The starting design was a 124-residue nanobody (VHH) directed at an antibiotic biosynthesis monooxygenase from Micrococcales, and it had no well-defined position on that target. All structures, and all judgments of whether a mutation strengthened, weakened or preserved binding, were computed rather than measured.

Target sequence: MFARVSTYQPGPGSSGAPTDDTVSRVLQLPGCLGIYYLLGKDNKSLSISLWEDQEALAGSEEAATKIRTETSAEQHMQILGVEEYEVLTRQLKG

Starting nanobody: QVQLVESGGGLVQAGGSLRLSCAASRRTDDILIMAWFRQAPGKEREFVAKILWALGGTTYGDSVKGRFTISRDKGKNTVYLQMDSLKPEDTAVYYCAAVRGFGGGSLEEYYDYWGQGTQVTVSS

Here is the predicted structure of the unmutated complex.
């Protein structure tokens, strides 16, 4: 399992919240297992997308970049970085 | 559907203070962000302040930083805007806005829900 973590700085008036369309476009990408959107106290936000394997992570790069660029422009957000991770453990209650 | 109702607007002298309230019609446990915007006649809508509902983190527009304070009361489903050291240039209609979490609506200019607005007039 792999993750792509994108970090953003929303403009002051931006909510930083994704649209339903944005979420659906990511979830429809092959091998996508889910996505989290997070907003912190310091007006800094993250997206964490989860991918079933390294091929799905790599194969999604172009589409994910397009979605991220379009969403950030629409919502007046600066993209601060994009990083990729291997998930070492996942434990969810329930 | 969430309905937002602003109150507390009015006429105030420069240097004075005013407190706006915005009540949400539903429980706010699925509200992520509440915010204030304002629009003066002939001007674009301007961001004033926002607050993260759960965590309490705040962000202010440059023109109001240090003078205005956003806060919330979770028990009353209400956000407040304390406006101190008011200036004639603060004259505007003030709008409450909200972002709802999980299963939220569509993005319209960053926020899902908008109030009808309350007039604030600062006389010199």
């Amino acid at each position: 399992m792999f993750a792509r973590v994108s970090t953003y700085q929303p403009g002051p008036g931006s909510s930083g919240a994704p649209t339903d369309d944005t979420v659906s476009r990511v979830l429809q990408l092959p091998g996508c297992l889910g996505i989290y959107y997070l907003l912190g106290k310091d007006n800094k936000s993250l997206s964490i997308s989860l991918w079933e394997d390294q091929e799905a992570l790599a194969g999604s790069e172009e589409a994910a970049t397009k979605i991220r660029t379009e969403t950030s422009a629409e919502q007046h957000m600066q993209i601060l970085g994009v990083e990729e991770y291997e998930v070492l453990t996942r434990q969810l209650k329930g | 559907q969430v309905q937002l109702v602003e109150s507390g607007g009015g006429l105030v002298q420069a240097g004075g203070s005013l407190r706006l309230s915005c009540a949400a019609s539903r429980r706010t446990d699925d509200i992520l962000i509440m915010a204030w915007f304002r629009q003066a006649p002939g001007k674009e809508r301007e961001f004033v302040a926002k607050i993260l509902w759960a965590l309490g983190g705040t962000t202010y527009g440059d023109s109001v930083k240090g003078r205005f304070t956003i806060s919330r009361d979770k028990g009353k489903n209400t956000v407040y805007l304390q406006m101190d050291s008011l200036k004639p240039e603060d004259t505007a209609v003030y709008y409450c806005a909200a972002v709802r979490g999980f299963g939220g609506g569509s993005l319209e200019e960053y926020y899902d829900y908008w109030g009808q607005g309350t007039q604030v007039t600062v006389s010199s």

Residues are numbered sequentially along each chain, not by an antibody scheme. All mutations were in the binder, each set made on the best design so far.

## Variant 1

The T58→V + Y110→M variant was predicted to bind about as strongly as the starting design, which was retained. The mutations removed a hydroxyl from CDR2 and an aromatic ring from CDR3, and the binder's position remained uncertain.

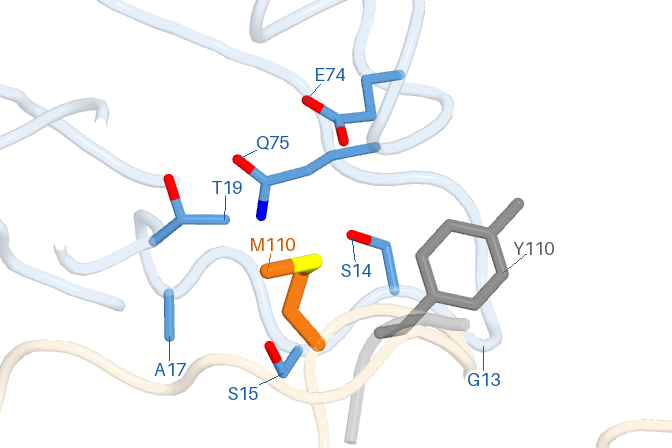
Y110→M, with the old side chain in gray, the new one in orange and target residues, including S15, T19, E74 and Q75, in blue. In every panel, a dashed line is a polar contact in that particular model; some don't hold up in repeat predictions, and the text doesn't count them.

## Variant 2

The binder bearing G104→F + Y111→I was predicted to underperform the starting design. CDR3 gained a ring in place of a flexible glycine and lost one at 111. Neither design had a reliable placement, so contacts could not explain the decline.

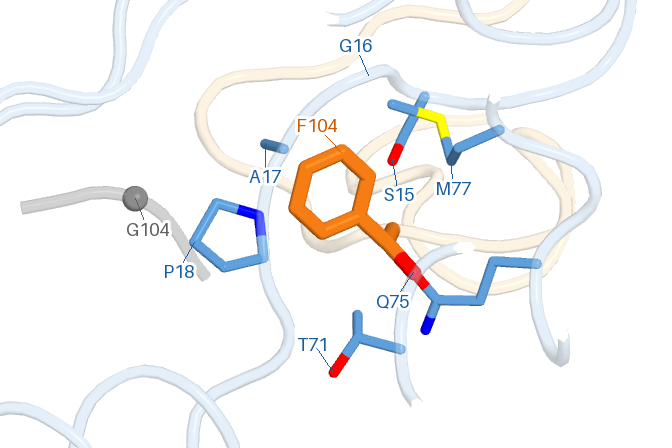
G104→F near target A17, P18, Q75 and M77, with the old binder superimposed on the new pose.

## Variant 3

When T59→V + Y111→F was introduced, the modelled complex was weaker. Each mutation removed a hydroxyl while roughly preserving shape, one in CDR2 and one in CDR3, but the binding geometry was too uncertain to identify any lost hydrogen bond.

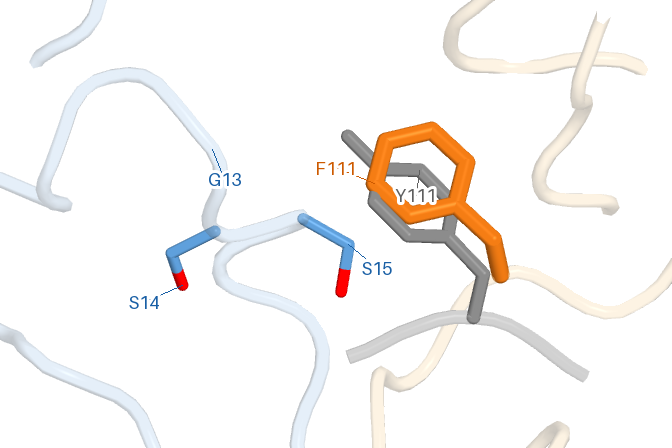
Y111→F beside target G13, S14 and S15.

## Variant 4

The predicted grip of the V99→I + G101→P + Y111→I variant on the target loosened. Proline restricts the backbone and may have disfavored a useful CDR3 conformation, although its effect was not isolated and no clear binding mode emerged.

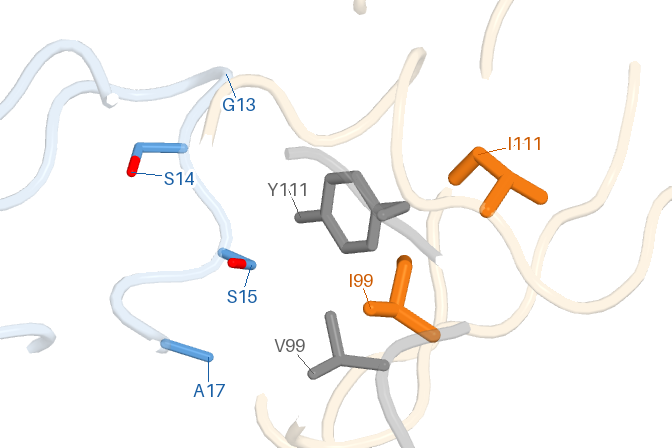
Y111→I and V99→I with target G13, S14, S15 and A17.

## Variant 5

The L107→K + Y111→I variant was predicted to bind less strongly than the starting design. CDR3 acquired a positive charge and lost a tyrosine, and its contacts stayed unresolved. Every replacement of Y111 up to this point had accompanied a decline, suggesting a role for that residue.

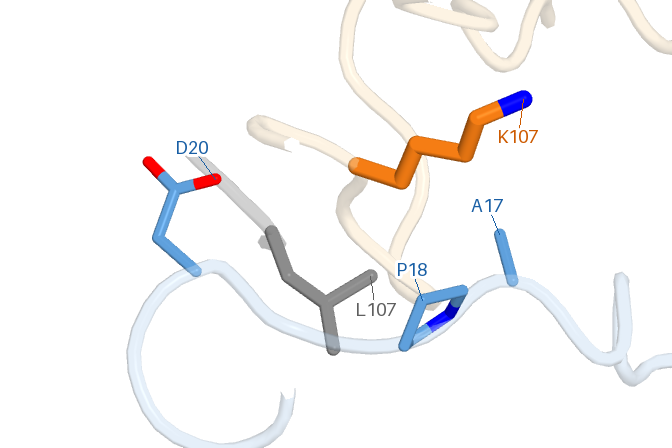
L107→K near target A17, P18 and D20, with the old binder superimposed on the new pose.

## Variant 6

The binder bearing G104→R + Y110→S was predicted to perform much like the starting design and was not carried forward. Adding a long cationic side chain to CDR3 while removing a ring left the nanobody without a settled site.

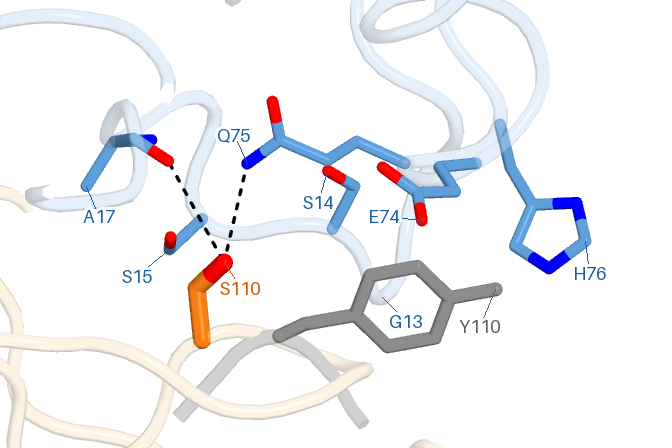
Y110→S with target residues including S15, E74, Q75 and H76.

## Variant 7

With G57→V + L107→Y + Y110→F, the computed complex was weaker. These mutations added bulk to CDR2 and CDR3 and removed the hydroxyl at 110. There were no dependable contacts from which to assign a cause.

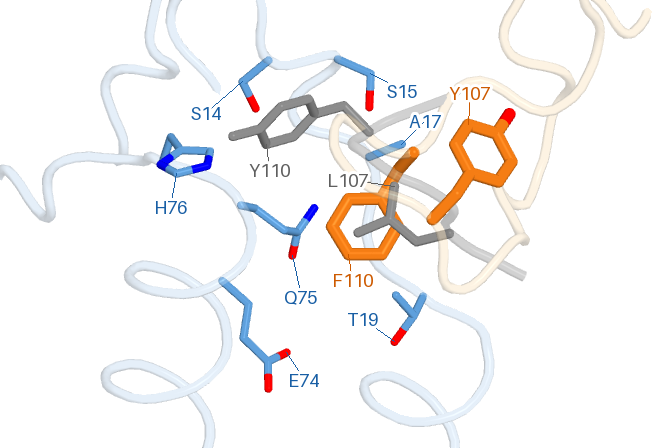
Y110→F and L107→Y with target residues including S15, T19, E74 and Q75.

## Variant 8

The modelled hold of the K50→R + T59→D variant on the target loosened. CDR2 received a bulkier cation and a new negative charge, but the interface remained undefined. The starting sequence was still the best design so far.

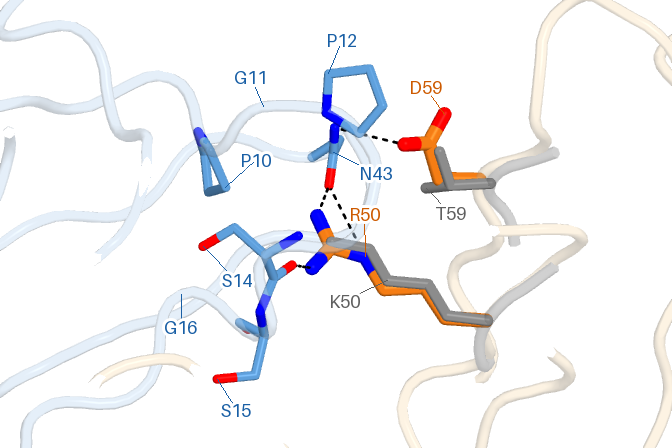
K50→R and T59→D with target residues including P12, S14 and N43.

## Variant 9

The L107→S + E108→D variant was predicted to bind more strongly and became the best design so far. The nanobody now took a defined position, with CDR3 residues 109 to 111 against the target's G13–S15 loop, T19, and helical E74 and Q75. Neither new residue contacted the target consistently, so the benefit may have been indirect, perhaps through the shape of CDR3.

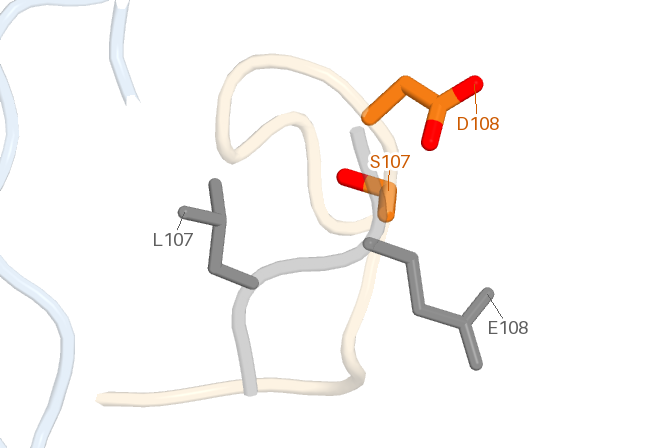
L107→S and E108→D, with the old binder superimposed on the new pose and no target residue close enough to be drawn.

## Variant 10

The binder bearing E109→T + Y110→N + Y111→L was predicted to underperform the best design so far. In CDR3, E109 had hydrogen-bonded to the backbone of target S14, and Y111 to that of target G13. Y110 had rested against target T19 and Q75 and hydrogen-bonded to E74. The defined placement was lost, plausibly because the smaller side chains could not maintain this network.

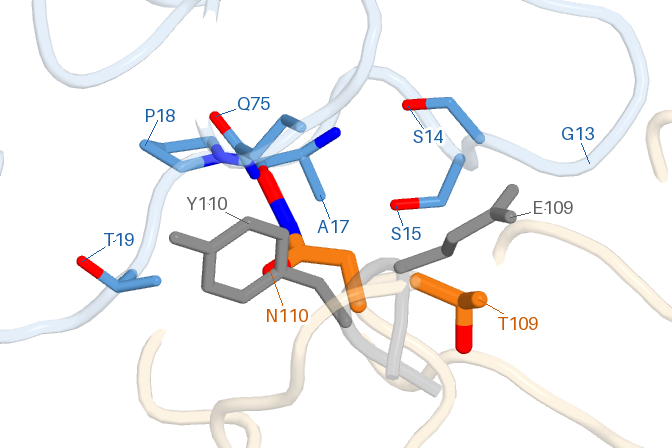
Y110→N and E109→T with target residues including G13, S14, S15, T19 and Q75.

## Variant 11

When G57→S + G103→F was introduced, the modelled complex was far weaker and its geometry became uncertain. G57 in CDR2 had only grazed target K41, and G103 in CDR3 had grazed target D20. Such slight contacts did not explain the loss, though either site may have needed glycine's small size or backbone freedom.

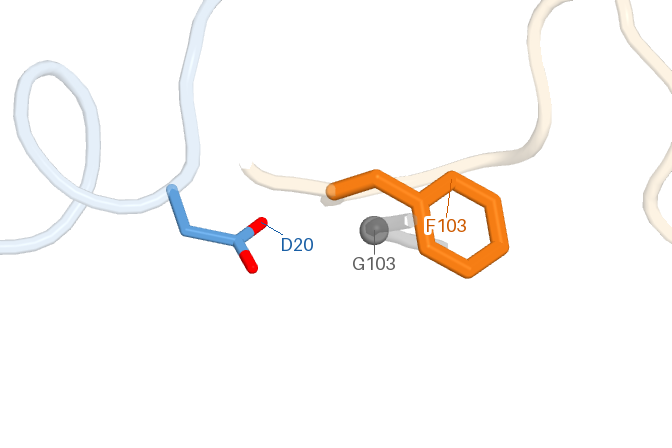
G103→F beside target D20.

## Variant 12

The predicted grip of the V99→A + F102→L + E109→L variant tightened, and these CDR3 mutations were carried forward. Whereas F102 had made no consistent contact, L102 lay against target P18, D20 and V23, where proline and valine offer nonpolar surface suited to leucine. L109 gave up glutamate's hydrogen bond to target S14, but kept the packing against G13 and S14 and the main-chain bonds to S15, and also reached H76. A99 brushed target S15 but no longer A17.

Elsewhere, binder G103 formed backbone hydrogen bonds with target P18 and D20, and binder K50 gained packing against target P12. CDR3 appeared better seated, although no single mutation could be credited.

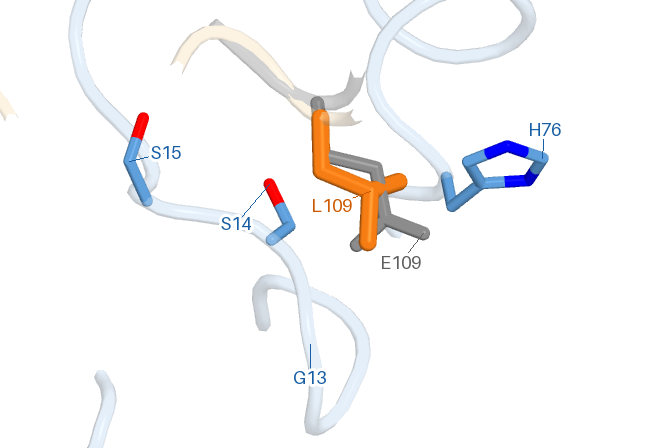
E109→L with target G13, S14, S15 and H76.

## Variant 13

The G57→T + L109→F variant was predicted to bind far less strongly than the best design so far and could not be placed reliably. L109 had fitted against target G13, S14 and H76 while its backbone bonded to S15. A rigid ring may have disturbed that fit, or threonine may have crowded CDR2 near target K41.

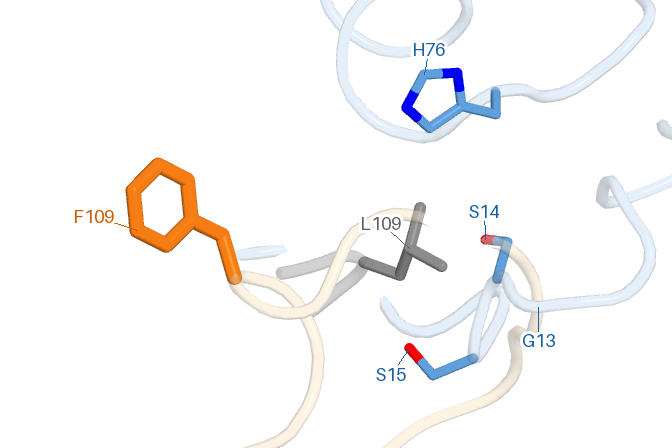
L109→F with target G13, S14, S15 and H76, the variant superimposed on the earlier design's pose.

## Variant 14

The binder bearing L52→S + L55→K was predicted to fall far short of the best design so far. Both CDR2 leucines had covered target G40 and K41 at the end of a strand, and L52 also met target L39. The binding mode became unclear, possibly because serine offered too little nonpolar surface or lysine brought a like charge near target K41.

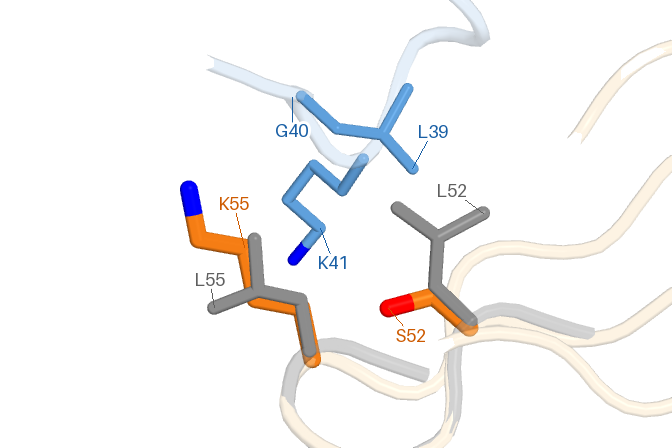
L52→S and L55→K with target L39, G40 and K41, the variant superimposed on the earlier design's pose.

## Variant 15

With L55→M + Y111→A, the computed complex was much weaker and had no settled arrangement. Methionine preserved the nonpolar character that had faced target G40 and K41, though not leucine's branched shape. Alanine removed a side chain that had lain along target S14 and S15 and hydrogen-bonded to the G13 backbone. This was the larger chemical change, but either mutation could have contributed.

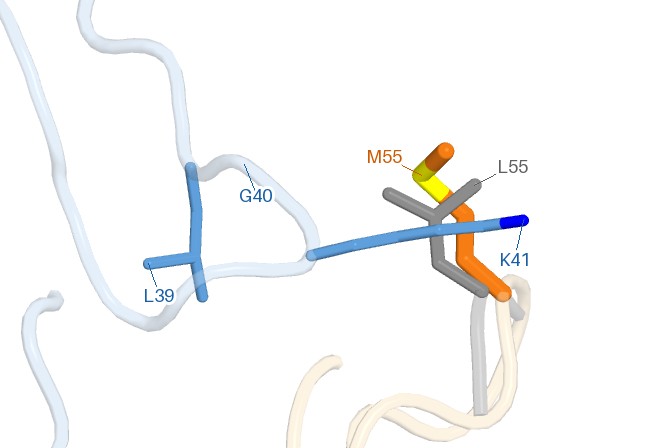
L55→M beside target L39, G40 and K41.

## Variant 16

The modelled hold of the L52→D + Y111→E variant loosened sharply, and its position became uncertain. Carboxylates replaced side chains that had packed against target L39–K41 and S14–S15, respectively. Burying charge is costly, so both patches may have suffered.

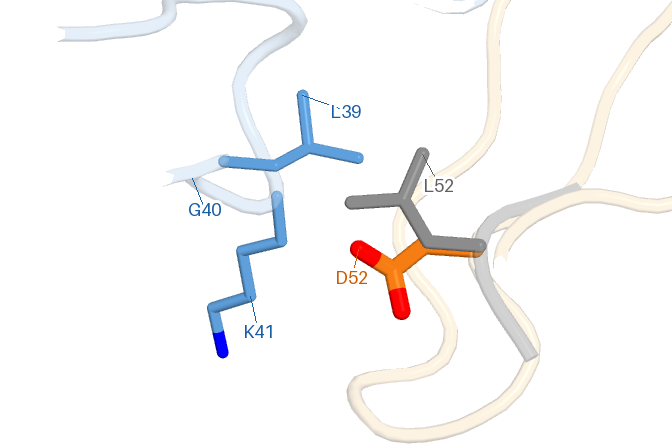
L52→D beside target L39, G40 and K41.

## Variant 17

The G103→F + Y111→V variant was predicted to bind far less strongly, with no defined interface. G103 had paired its backbone with target P18 and D20, a close approach that phenylalanine could obstruct, and valine lacked the hydroxyl and ring that Y111 had presented to target G13–S15. G103→F had again accompanied a large decline, although it was not tested alone.

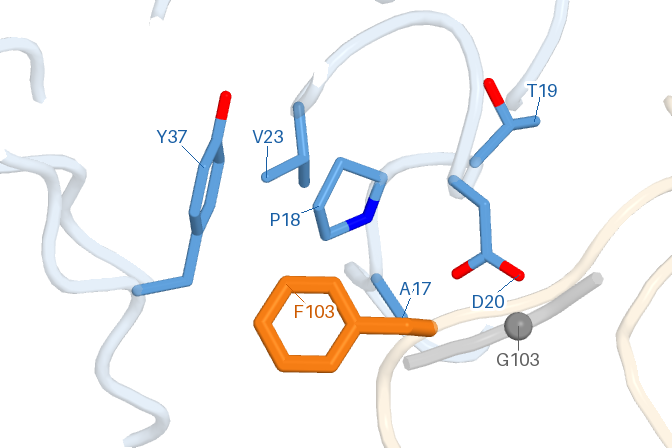
G103→F with target residues including P18, D20, V23 and Y37.

## Variant 18

The binder bearing I33→V + G104→S was predicted to outperform the best design so far and replaced it. In CDR1, I33 had packed against target S15 and L39. The shorter valine only skimmed them, while neighboring binder L32 gained packing against target A17 and L39. In CDR3, S104 lightly touched target T19 as well as D20, which glycine had already grazed.

Binder K50 lost its packing against target P12, and binder L52 that against target G40. The new L32 contacts may have outweighed these losses, but the effects of the two mutations were not separated.

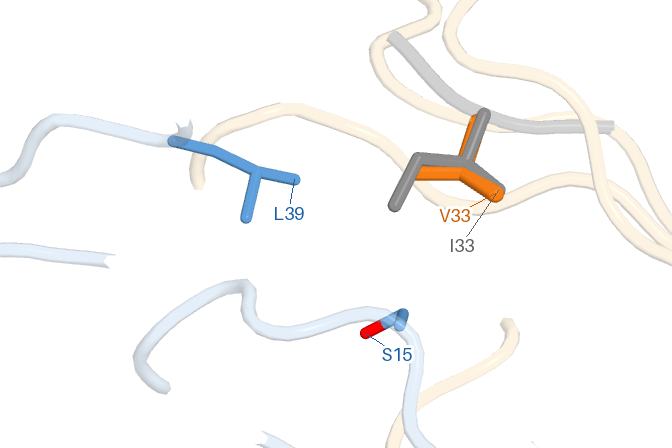
I33→V with target S15 and L39.

## Variant 19

When L55→I + L109→Q was introduced, the modelled complex was far weaker and lost its defined geometry. L55 had rested on target K41, and L109 on target G13, Q75 and H76, with backbone bonds to S15. Isoleucine's different branching or glutamine's polar amide may have spoiled this packing. Polarity at 109 was unlikely to be the whole explanation, since glutamate there had allowed a defined complex.

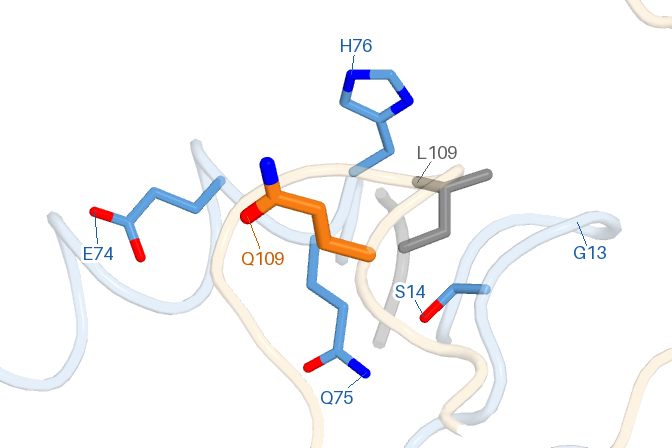
L109→Q with target G13, S14, E74, Q75 and H76, the variant superimposed on the earlier design's pose.

## The final design and what the target favors

Variant 18 was the best design overall, carrying I33→V + V99→A + F102→L + G104→S + L107→S + E108→D + E109→L. It was predicted to bind far better than the starting design, with moderate confidence in the modelled interface.

Final sequence: QVQLVESGGGLVQAGGSLRLSCAASRRTDDILVMAWFRQAPGKEREFVAKILWALGGTTYGDSVKGRFTISRDKGKNTVYLQMDSLKPEDTAVYYCAAARGLGSGSSDLYYDYWGQGTQVTVSS

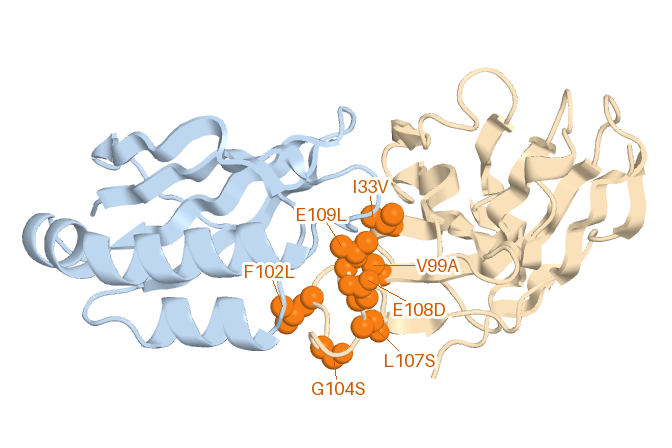
The whole final complex, with the target in pale blue, the binder in pale orange and side chains that differ from the start as orange spheres.

The predictions favored a binder whose CDR3 followed the target from G13 to D20, combining backbone hydrogen bonds with medium-sized nonpolar side chains. Binder L102 covered target P18–D20 and V23, G103 paired with the backbone of target P18 and D20, and L109 bonded to target S15 while packing against G13, Q75 and H76. Tyrosines suited the next positions, with Y110 meeting target T19, E74 and Q75 and hydrogen-bonding to E74, and Y111 lying along target S14 and S15.

Outside CDR3, leucines at binder positions 32, 52 and 55 together covered target A17, L39 and K41. Binder K50 supplied hydrogen bonds to target N43 and the P12 and S14 backbone, while framework F47 and CDR2 T59 rested against target P12. Small side chains at binder positions 33, 99, 104, 107 and 108 accompanied gains despite little or no direct contact.

The predictions argued against replacing Y111, adding bulk at G57 or G103, placing phenylalanine or glutamine at 109, and exchanging the CDR2 leucines for polar or charged residues or, at 55, even similar nonpolar ones. Because every variant combined mutations, these preferences remain inferences about individual positions.